User: The target is a putative phosphoribosylformimino-5-aminoimidazole carboxamide ribotide isomerase from Pseudomonadota: MPIPSAIKLHKASKTLELRYGEQSYQLSAEFLRVHSPSAEVQGHGKPILQTGKLNVGLERIEPAGNYALKLCFDDGHDSGLYTWEYLYELATRQDQLWAEYLTQLSAAGQSRDPNESVVRLIL

The starting binder is an antibody Fv: VH: EVQLVESGAEVKKPGSSVKVSCKASGYIFRLNSYHWVRQAPGQGLEWMGGIEPLIDQTYYAQKFQGRVTITADESTSTAYMELSSLRSEDTAVYYCARSDGDKPDVLDVWGQGTTVTVSS VL: QSALTQPASVSGSLGQSVTISCTGTSSDIIGKNPVSWYQQHPGKAPNLMIYESNRASGVSNRFSGSKSGNTASLTISGLQAEDEADYYCSSVIRSNVFVFGGGTKLTVL

The predicted pose of the binder on its target:
């Protein structure tokens, strides 16, 4: 189970940089947000599709115990603890997971854009 | 077992700077936070600042803001505290101490202390 | 910024119990954040004794910590000569931003 050698929060680009020695991965705040391990997102075993998160950024990161990173998003979501194992899974499989997420959005008729969701529901 | 070993005693003149090192062993360096606490002769403990190396986050007591710089070097498992513009009232023992996720916001391991004497 | 207040000194006889208090100038510190207690013998580094209500590894069960509202307490029962030391409470203003009490000198009579 690899532990990052360094972690850097890029607030302007809304990305989390995870370094594993010479390898570096960039994970968007939106990607991290829609894959949050919190109970609210995991739905007690049935993941709840997260929509309208296009503009979500990261406010703060904090180590949690010796085993995880707490991500505090600028939409107030801070209940997810990302274990080192889970962060590595997200980093190494992000292209696949992102494609699956976009497929789920499309199949549900939902959007990454929070303003578009309001328009579809009203009109 | 986690151990913290600090650099040796220093004698400094007013207006100069001092840099104290704190070498950690016995655990993964970057997973701890490292803090500096000083104690003037006959006085109490005073927190100066700290660092979380994994995320490169520093913290400084307002009293020392602008005079203290805390850094960390993963390759040597060493934290550093540099105090500039020294005055006689900076004569003290400088302790490093660490915290980790098992006891968050608790200083459970301490260095032996570095005596810094500031005299003209 | 909040400060932590301790009595300057306390004393007790061998075998007795003493309690050292630590009162915050604001309830936001002690009531909302963990409190820890450190023992320091002359010429030695501080040593963690209590964090919240837990004893640090190797600390005698004669030492206990509690808090109520704005005040934390360290109680030492069955006083022994080696308990003669300075005792500091500590907490945080926020994560990784520490504050210490002024310290209490315990004298064992």
């Amino acid at each position: 189970m690899p532990i990052p050698s360094a972690i850097k929060l890029h607030k302007a680009s809304k990305t989390l940089e995870l370094r594993y020695g010479e390898q570096s991965y960039q994970l968007s705040a939106e990607f991290l947000r829609v894959h949050s391990p919190s109970a609210e997102v995991q739905g007690h075993g049935k993941p709840i599709l997260q929509t309208g998160k296009l503009n979500v950024g990261l406010e703060r990161i904090e180590p949690a115990g010796n085993y995880a990173l707490k991500l505090c998003f600028d939409d107030g979501h801070d209940s997810g603890l990302y274990t080192w194992e889970y962060l590595y899974e997200l980093a190494t499989r992000q292209d696949q997971l992102w494609a699956e997420y976009l497929t789920q959005l499309s199949a549900a008729g939902q959007s990454r854009d929070p303003n578009e969701s309001v328009v579809r529901l009203i009109l | 077992e986690v151990q913290l070993v600090e650099s040796g005693a220093e004698v400094k003149k007013p207006g100069s700077s001092v840099k104290v090192s704190c070498k950690a062993s016995g655990y993964i360096f970057r997973l701890n936070s490292y803090h500096w606490v000083r104690q003037a002769p006959g006085q109490g403990l005073e927190w100066m600042g700290g660092i979380e190396p994994l995320i490169d986050q520093t913290y400084y007591a307002q009293k020392f803001q602008g005079r203290v710089t805390i850094t960390a070097d993963e390759s040597t498992s060493t934290a550093y505290m540099e105090l500039s513009s020294l005055r006689s009232e900076d004569t003290a023992v400088y302790y490093c101490a660490r915290s980790d996720g098992d006891k968050p916001d608790v200083l459970d391991v301490w260095g032996q202390g570095t005596t810094v004497t500031v005299s003209s | 910024q909040s400060a932590l207040t301790q009595p300057a000194s306390v004393s007790g006889s061998l075998g007795q119990s003493v309690t050292i208090s630590c009162t915050g100038t604001s309830s936001d510190i002690i009531g909302k954040n963990p409190v820890s207690w450190y023992q320091q013998h002359p010429g030695k580094a501080p040593n963690l004794m209590i964090y919240e209500s837990n004893r640090a590894s190797g600390v005698s069960n004669r030492f206990s910590g509690s808090k109520s509202g704005n005040t934390a307490s360290l109680t030492i029962s069955g006083l022994q000569a080696e308990d003669e030391a300075d005792y500091y409470c500590s907490s945080v203003i926020r994560s990784n931003v520490f504050v210490f009490g002024g310290g209490t000198k315990l004298t064992v009579l």

Where do they meet?

Advisor: Every structure and binding effect here is computed, not measured. Numbering is sequential along each chain; H: and L: mark the binder's heavy and light chains, and target residues have no prefix.

In CDR-H1, H:R30 and H:L31 lie along the target's I3 to S5 stretch. In CDR-H2, H:L54 pairs backbones with I7 and touches W84, H:I55 rests on I61 and P63, and H:E52 also meets P63. H:Y27, with H:G101 and H:D102 of CDR-H3, hydrogen-bonds to the loop residue N66.

User: Does I to F at position H:55 help or harm binding?

Advisor: It helps, by prediction. Isoleucine reaches I61 and P63; phenylalanine keeps those and adds I7 and L69, probably filling this hydrophobic patch better. Elsewhere, H:R30 settles against I3, and H:D100 gains packing and a hydrogen bond with N66. This variant becomes the baseline.

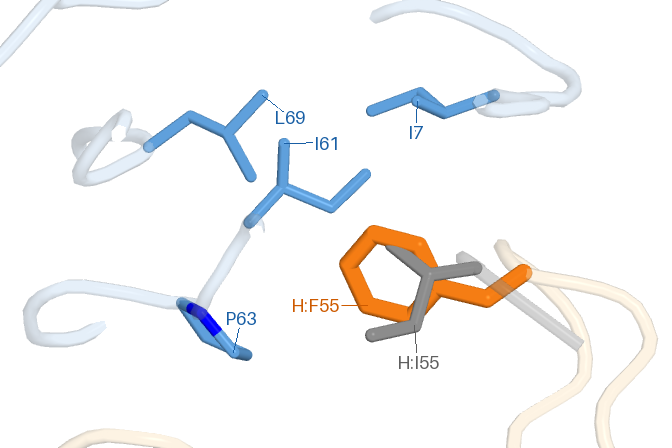
I to F at position H:55, old side chain gray and new orange, with target I7, I61, P63 and L69 in blue. Only one of the repeated predictions is pictured each time, with dashes for its possible hydrogen bonds; only those that persist from model to model count as bonds in the text.

User: What happens to affinity with L to I at position H:31, F to S at H:55 and D to K at H:100?

Advisor: Predicted affinity falls sharply, and no reliable pose emerges. In the baseline, H:L31 touches I3 and W84, H:F55 covers the hydrophobic patch, and H:D100 bonds to N66. Small, polar serine seems a poor substitute for the ring, but no swap is isolated.

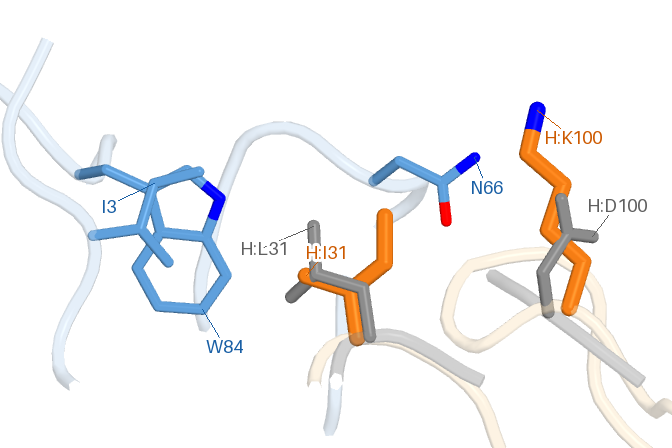
L to I at H:31 and D to K at H:100, laid onto the earlier pose beside I3, N66 and W84.

User: Do Y to L at position H:27 and D to Q at H:100 reduce binding?

Advisor: Yes, predicted binding drops greatly. Both old residues hydrogen-bond to N66, and neither replacement keeps a stable contact. H:G101 and H:D102 lose their bonds to N66 too. New packing, H:L31 on N66 and H:D102 on G65, apparently cannot replace that polar network.

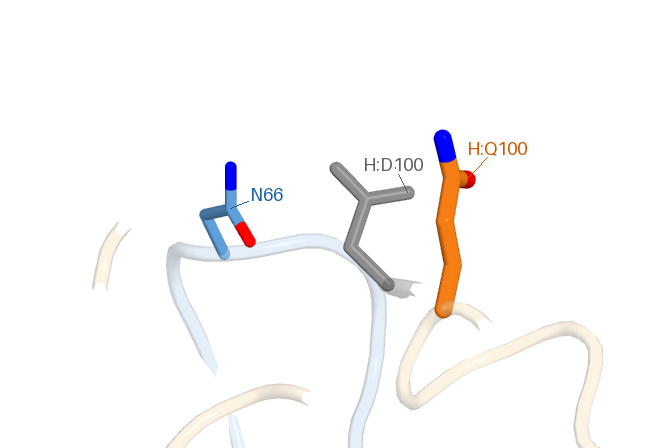
D to Q at H:100, with target N66.

User: Is S to T at position L:53 favourable?

Advisor: It is predicted to be about neutral. Neither side chain at this CDR-L2 position holds a contact with the target, so the extra methyl presumably matters little. The baseline keeps serine.

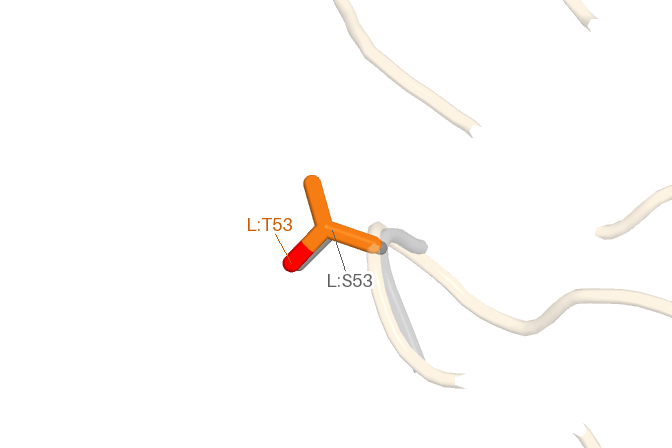
S to T at L:53, with no target residue near enough to draw.

User: Do R to P at position H:30, S to T at H:33 and F to I at H:55 help or harm?

Advisor: They harm modelled binding badly. Arginine hydrogen-bonds to the backbone of I3 and P4, whereas proline only rests on S5. Isoleucine gives up I7 and L69, and H:D100 loses its bond to N66. H:33 has no lasting contact either way.

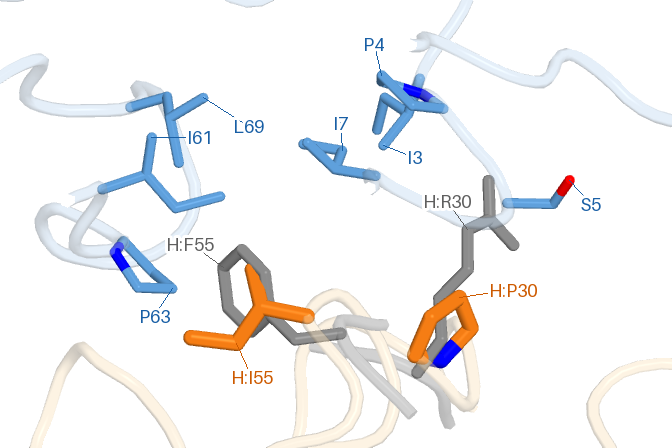
F to I at H:55 and R to P at H:30, with I3 to S5, I7 and L69.

User: What happens to affinity with R to H at position H:30?

Advisor: Computed affinity falls. Histidine still lies against I3, P4 and S5 and bonds to the P4 backbone, but the bond to I3 goes. H:L54 gains contact with P4, and H:E74 with S5, without making up the difference. Arginine's reach and branched donor group probably suit this backbone better.

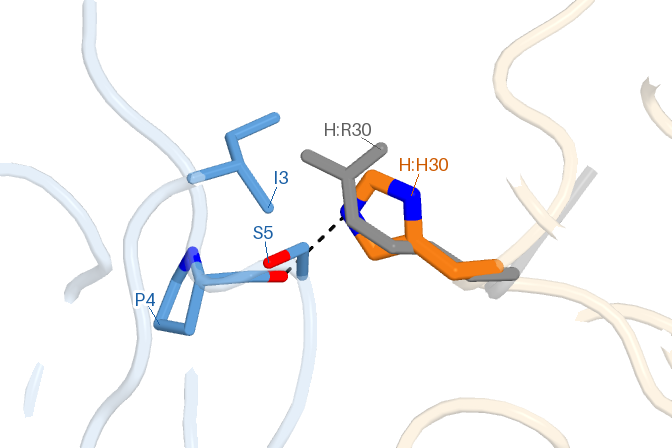
R to H at H:30, with I3, P4 and S5.

User: Do L to I at position H:54, D to H at H:100 and G to T at H:101 reduce binding?

Advisor: Yes, severely in the prediction, which leaves the pose uncertain. In the baseline, H:L54 touches A6 and pairs backbones with I7, while H:D100 and the H:G101 backbone bond to N66. Beta-branched side chains might strain those backbone bonds, though the swaps cannot be separated.

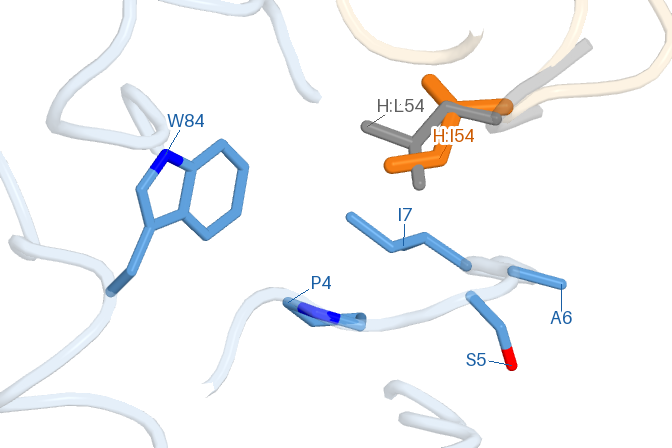
L to I at H:54, with A6, I7 and W84.

User: Is R to P at position H:30 with F to I at H:55 favourable?

Advisor: No, it is predicted to be strongly unfavourable, even with H:S33 intact. Proline keeps only S5, and isoleucine only I61 and P63. H:Y27 and H:D100 lose their bonds to N66, although H:L54 picks up P4 and H:E74 picks up S5.

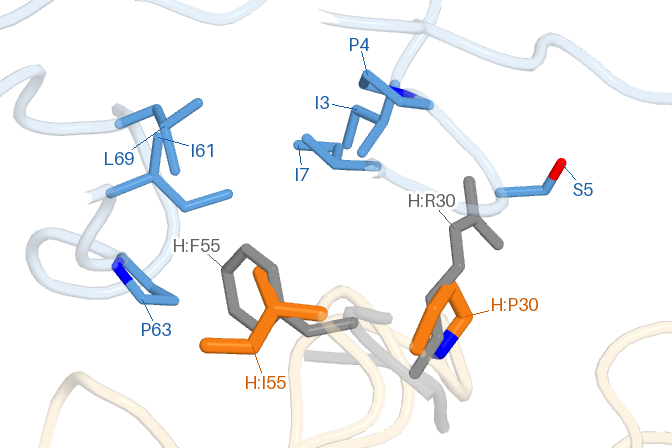
F to I at H:55 and R to P at H:30, with I3 to S5, I61 and P63.

User: Do R to G at position H:30 and D to L at H:102 help or harm?

Advisor: They do great harm to predicted binding, and the binder cannot be placed reliably. Glycine has no side chain to bond with I3 and P4, and leucine cannot reproduce aspartate's bond to N66. Either swap could contribute.

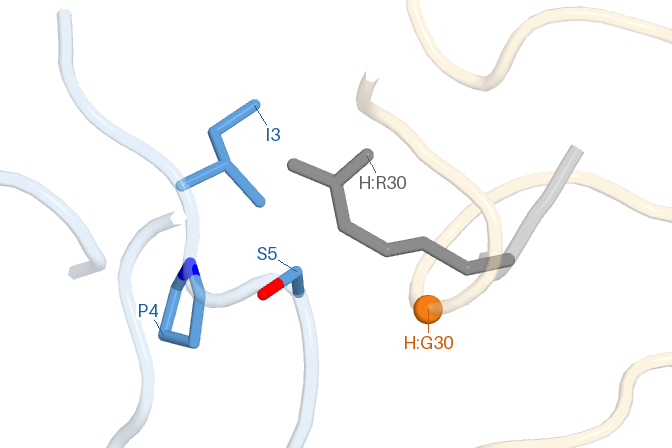
R to G at H:30, with I3, P4 and S5.

User: What happens to affinity with R to T at position H:30 and L to T at H:31?

Advisor: Expected affinity falls steeply. H:T30 merely grazes I3 and P4, without arginine's hydrogen bonds, and H:T31 keeps W84 but loses I3. H:Y27 also leaves N66. Threonines may be too short to hold this stretch.

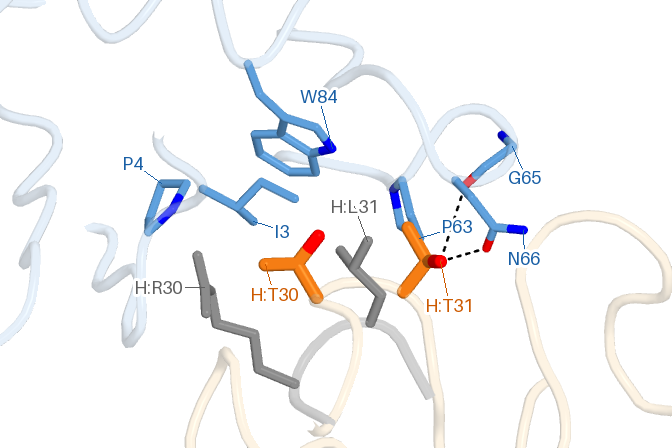
R to T at H:30 and L to T at H:31, the old binder laid onto the new pose, with I3, P4, N66 and W84.

User: Do R to P at position H:30, F to I at H:55 and V to S at L:92 reduce binding?

Advisor: Yes, modelled binding is far weaker. Proline only brushes P4 and S5, isoleucine retains just I61, and L:92 has no stable contact before or after. Around N66, H:Y27 lets go and H:D100 loses its packing, while H:L31 gains contact and H:D102 bonds to the backbone. H:L54 also gains P4.

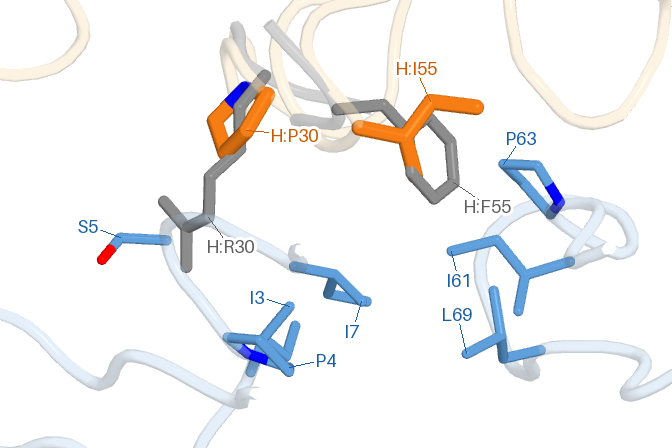
F to I at H:55 and R to P at H:30, with P4, S5, I7 and I61.

User: Is R to P at position H:30 favourable alone?

Advisor: No, it is computed to be highly unfavourable, so this swap suffices for a large loss. Proline scarcely reaches P4, and H:Y27 leaves N66, though H:L54 gains P4. Proline cannot donate hydrogen bonds to the I3 and P4 backbone, and its rigid ring may also distort CDR-H1.

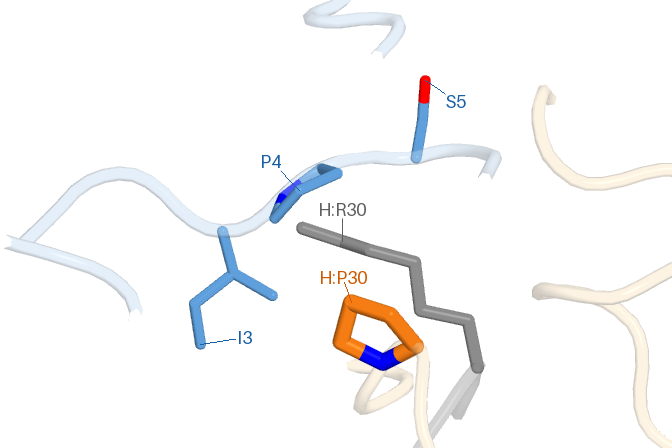
R to P at H:30, with I3, P4 and S5.

User: Does L to Y at position H:54 help or harm?

Advisor: It harms predicted binding greatly, leaving no trustworthy pose. Leucine fits against A6 and I7 while its backbone bonds to I7. A bulky ring may not fit where the backbones come so close.

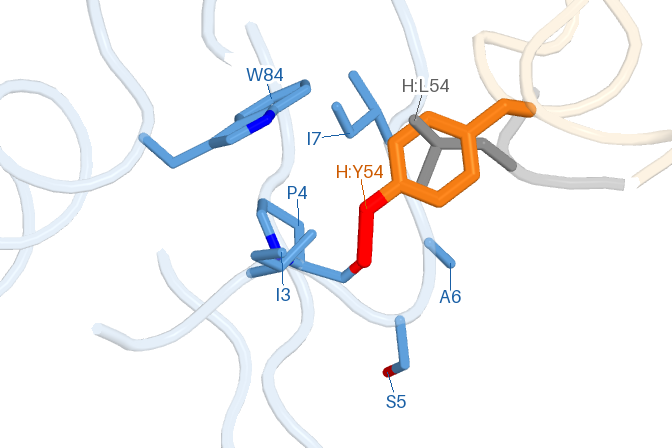
L to Y at H:54, with I3 to I7 and W84.

User: What happens to affinity with D to K at position H:102?

Advisor: Modelled affinity falls a long way, with no dependable pose. Aspartate hydrogen-bonds to N66, but that need not make the bond essential. Lysine's length or positive charge might instead upset how CDR-H3 sits against this loop.

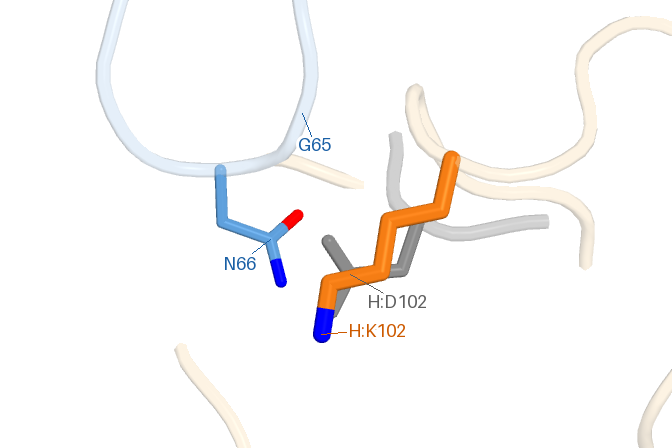
D to K at H:102, with G65 and N66.

User: Do D to T at position H:102 and S to R at L:95 reduce binding?

Advisor: No, they increase predicted binding. Threonine gives up the N66 bond and only skims G65 and N66, but H:G101 gains a backbone-to-backbone bond with G65. In CDR-L3, arginine reaches E62, where serine had no firm contact. Its positive charge may suit that acidic residue, though neither swap can be credited alone. Both join H:F55 in the baseline.

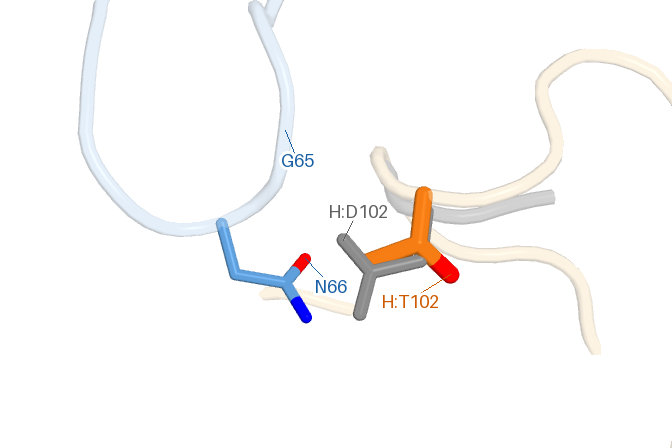
D to T at H:102, with G65 and N66.

User: Is L to Y at position H:31 with L to W at H:54 favourable?

Advisor: No, the prediction is very unfavourable and gives no convincing pose. Both leucines touch W84, with H:L31 also on I3 and H:L54 on A6 and I7. Large rings probably crowd this area, consistent with tyrosine at H:54, but the share due to H:31 is unknown.

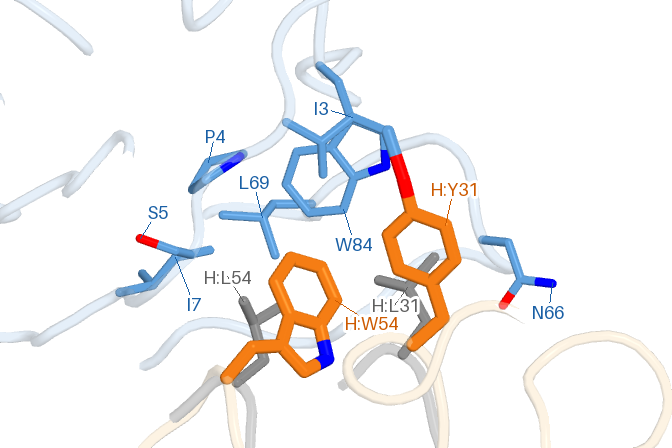
L to W at H:54 and L to Y at H:31, with I3, I7 and W84.

User: Do Y to T at position H:27, S to T at L:53 and V to Y at L:92 help or harm?

Advisor: They help predicted binding, and all enter the baseline. H:T27 loses tyrosine's packing and bond with N66, and neither light-chain position holds the target before or after. L:R95, however, gains a hydrogen bond to the I61 backbone. The effect may be indirect; the swapped residues' own contacts do not explain it.

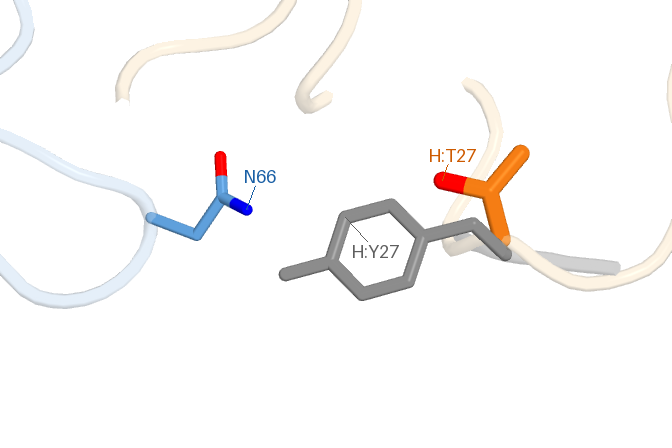
Y to T at H:27, with N66.

User: Which design is best overall?

Advisor: This latest baseline, predicted to bind far better than the start, with a confidently modelled interface. It carries H:T27, H:F55, H:T102, L:T53, L:Y92 and L:R95: VH: EVQLVESGAEVKKPGSSVKVSCKASGTIFRLNSYHWVRQAPGQGLEWMGGIEPLFDQTYYAQKFQGRVTITADESTSTAYMELSSLRSEDTAVYYCARSDGTKPDVLDVWGQGTTVTVSS VL: QSALTQPASVSGSLGQSVTISCTGTSSDIIGKNPVSWYQQHPGKAPNLMIYETNRASGVSNRFSGSKSGNTASLTISGLQAEDEADYYCSSYIRRNVFVFGGGTKLTVL

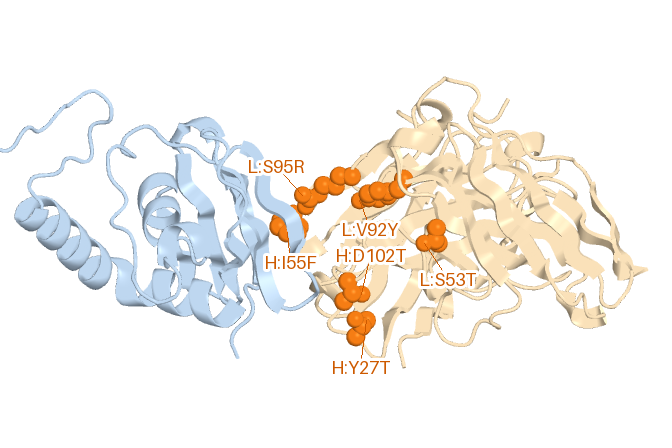
The whole final complex, target pale blue and binder pale orange, with side chains that differ from the start as orange spheres.

User: What does this target want from a binder?

Advisor: The predictions favour hydrophobic packing framed by hydrogen bonds to the target's backbone. Single swaps support phenylalanine at H:55 over I7, I61, P63 and L69; arginine at H:30 as a long donor to the I3 and P4 backbone; and leucine at H:54, compact enough to pair backbones with I7.

On less direct evidence, they favour leucine at H:31 against I3 and W84, aspartate at H:100 and glycine at H:101 along the loop bearing G65 and N66, and arginine at L:95 reaching the I61 backbone. The N66 bonds from H:27 and H:102 are dispensable in some combinations.

They disfavour proline or histidine at H:30, large aromatics at H:54, smaller side chains at H:55, lysine at H:102, and combinations that strip away the whole hydrogen-bond network around N66.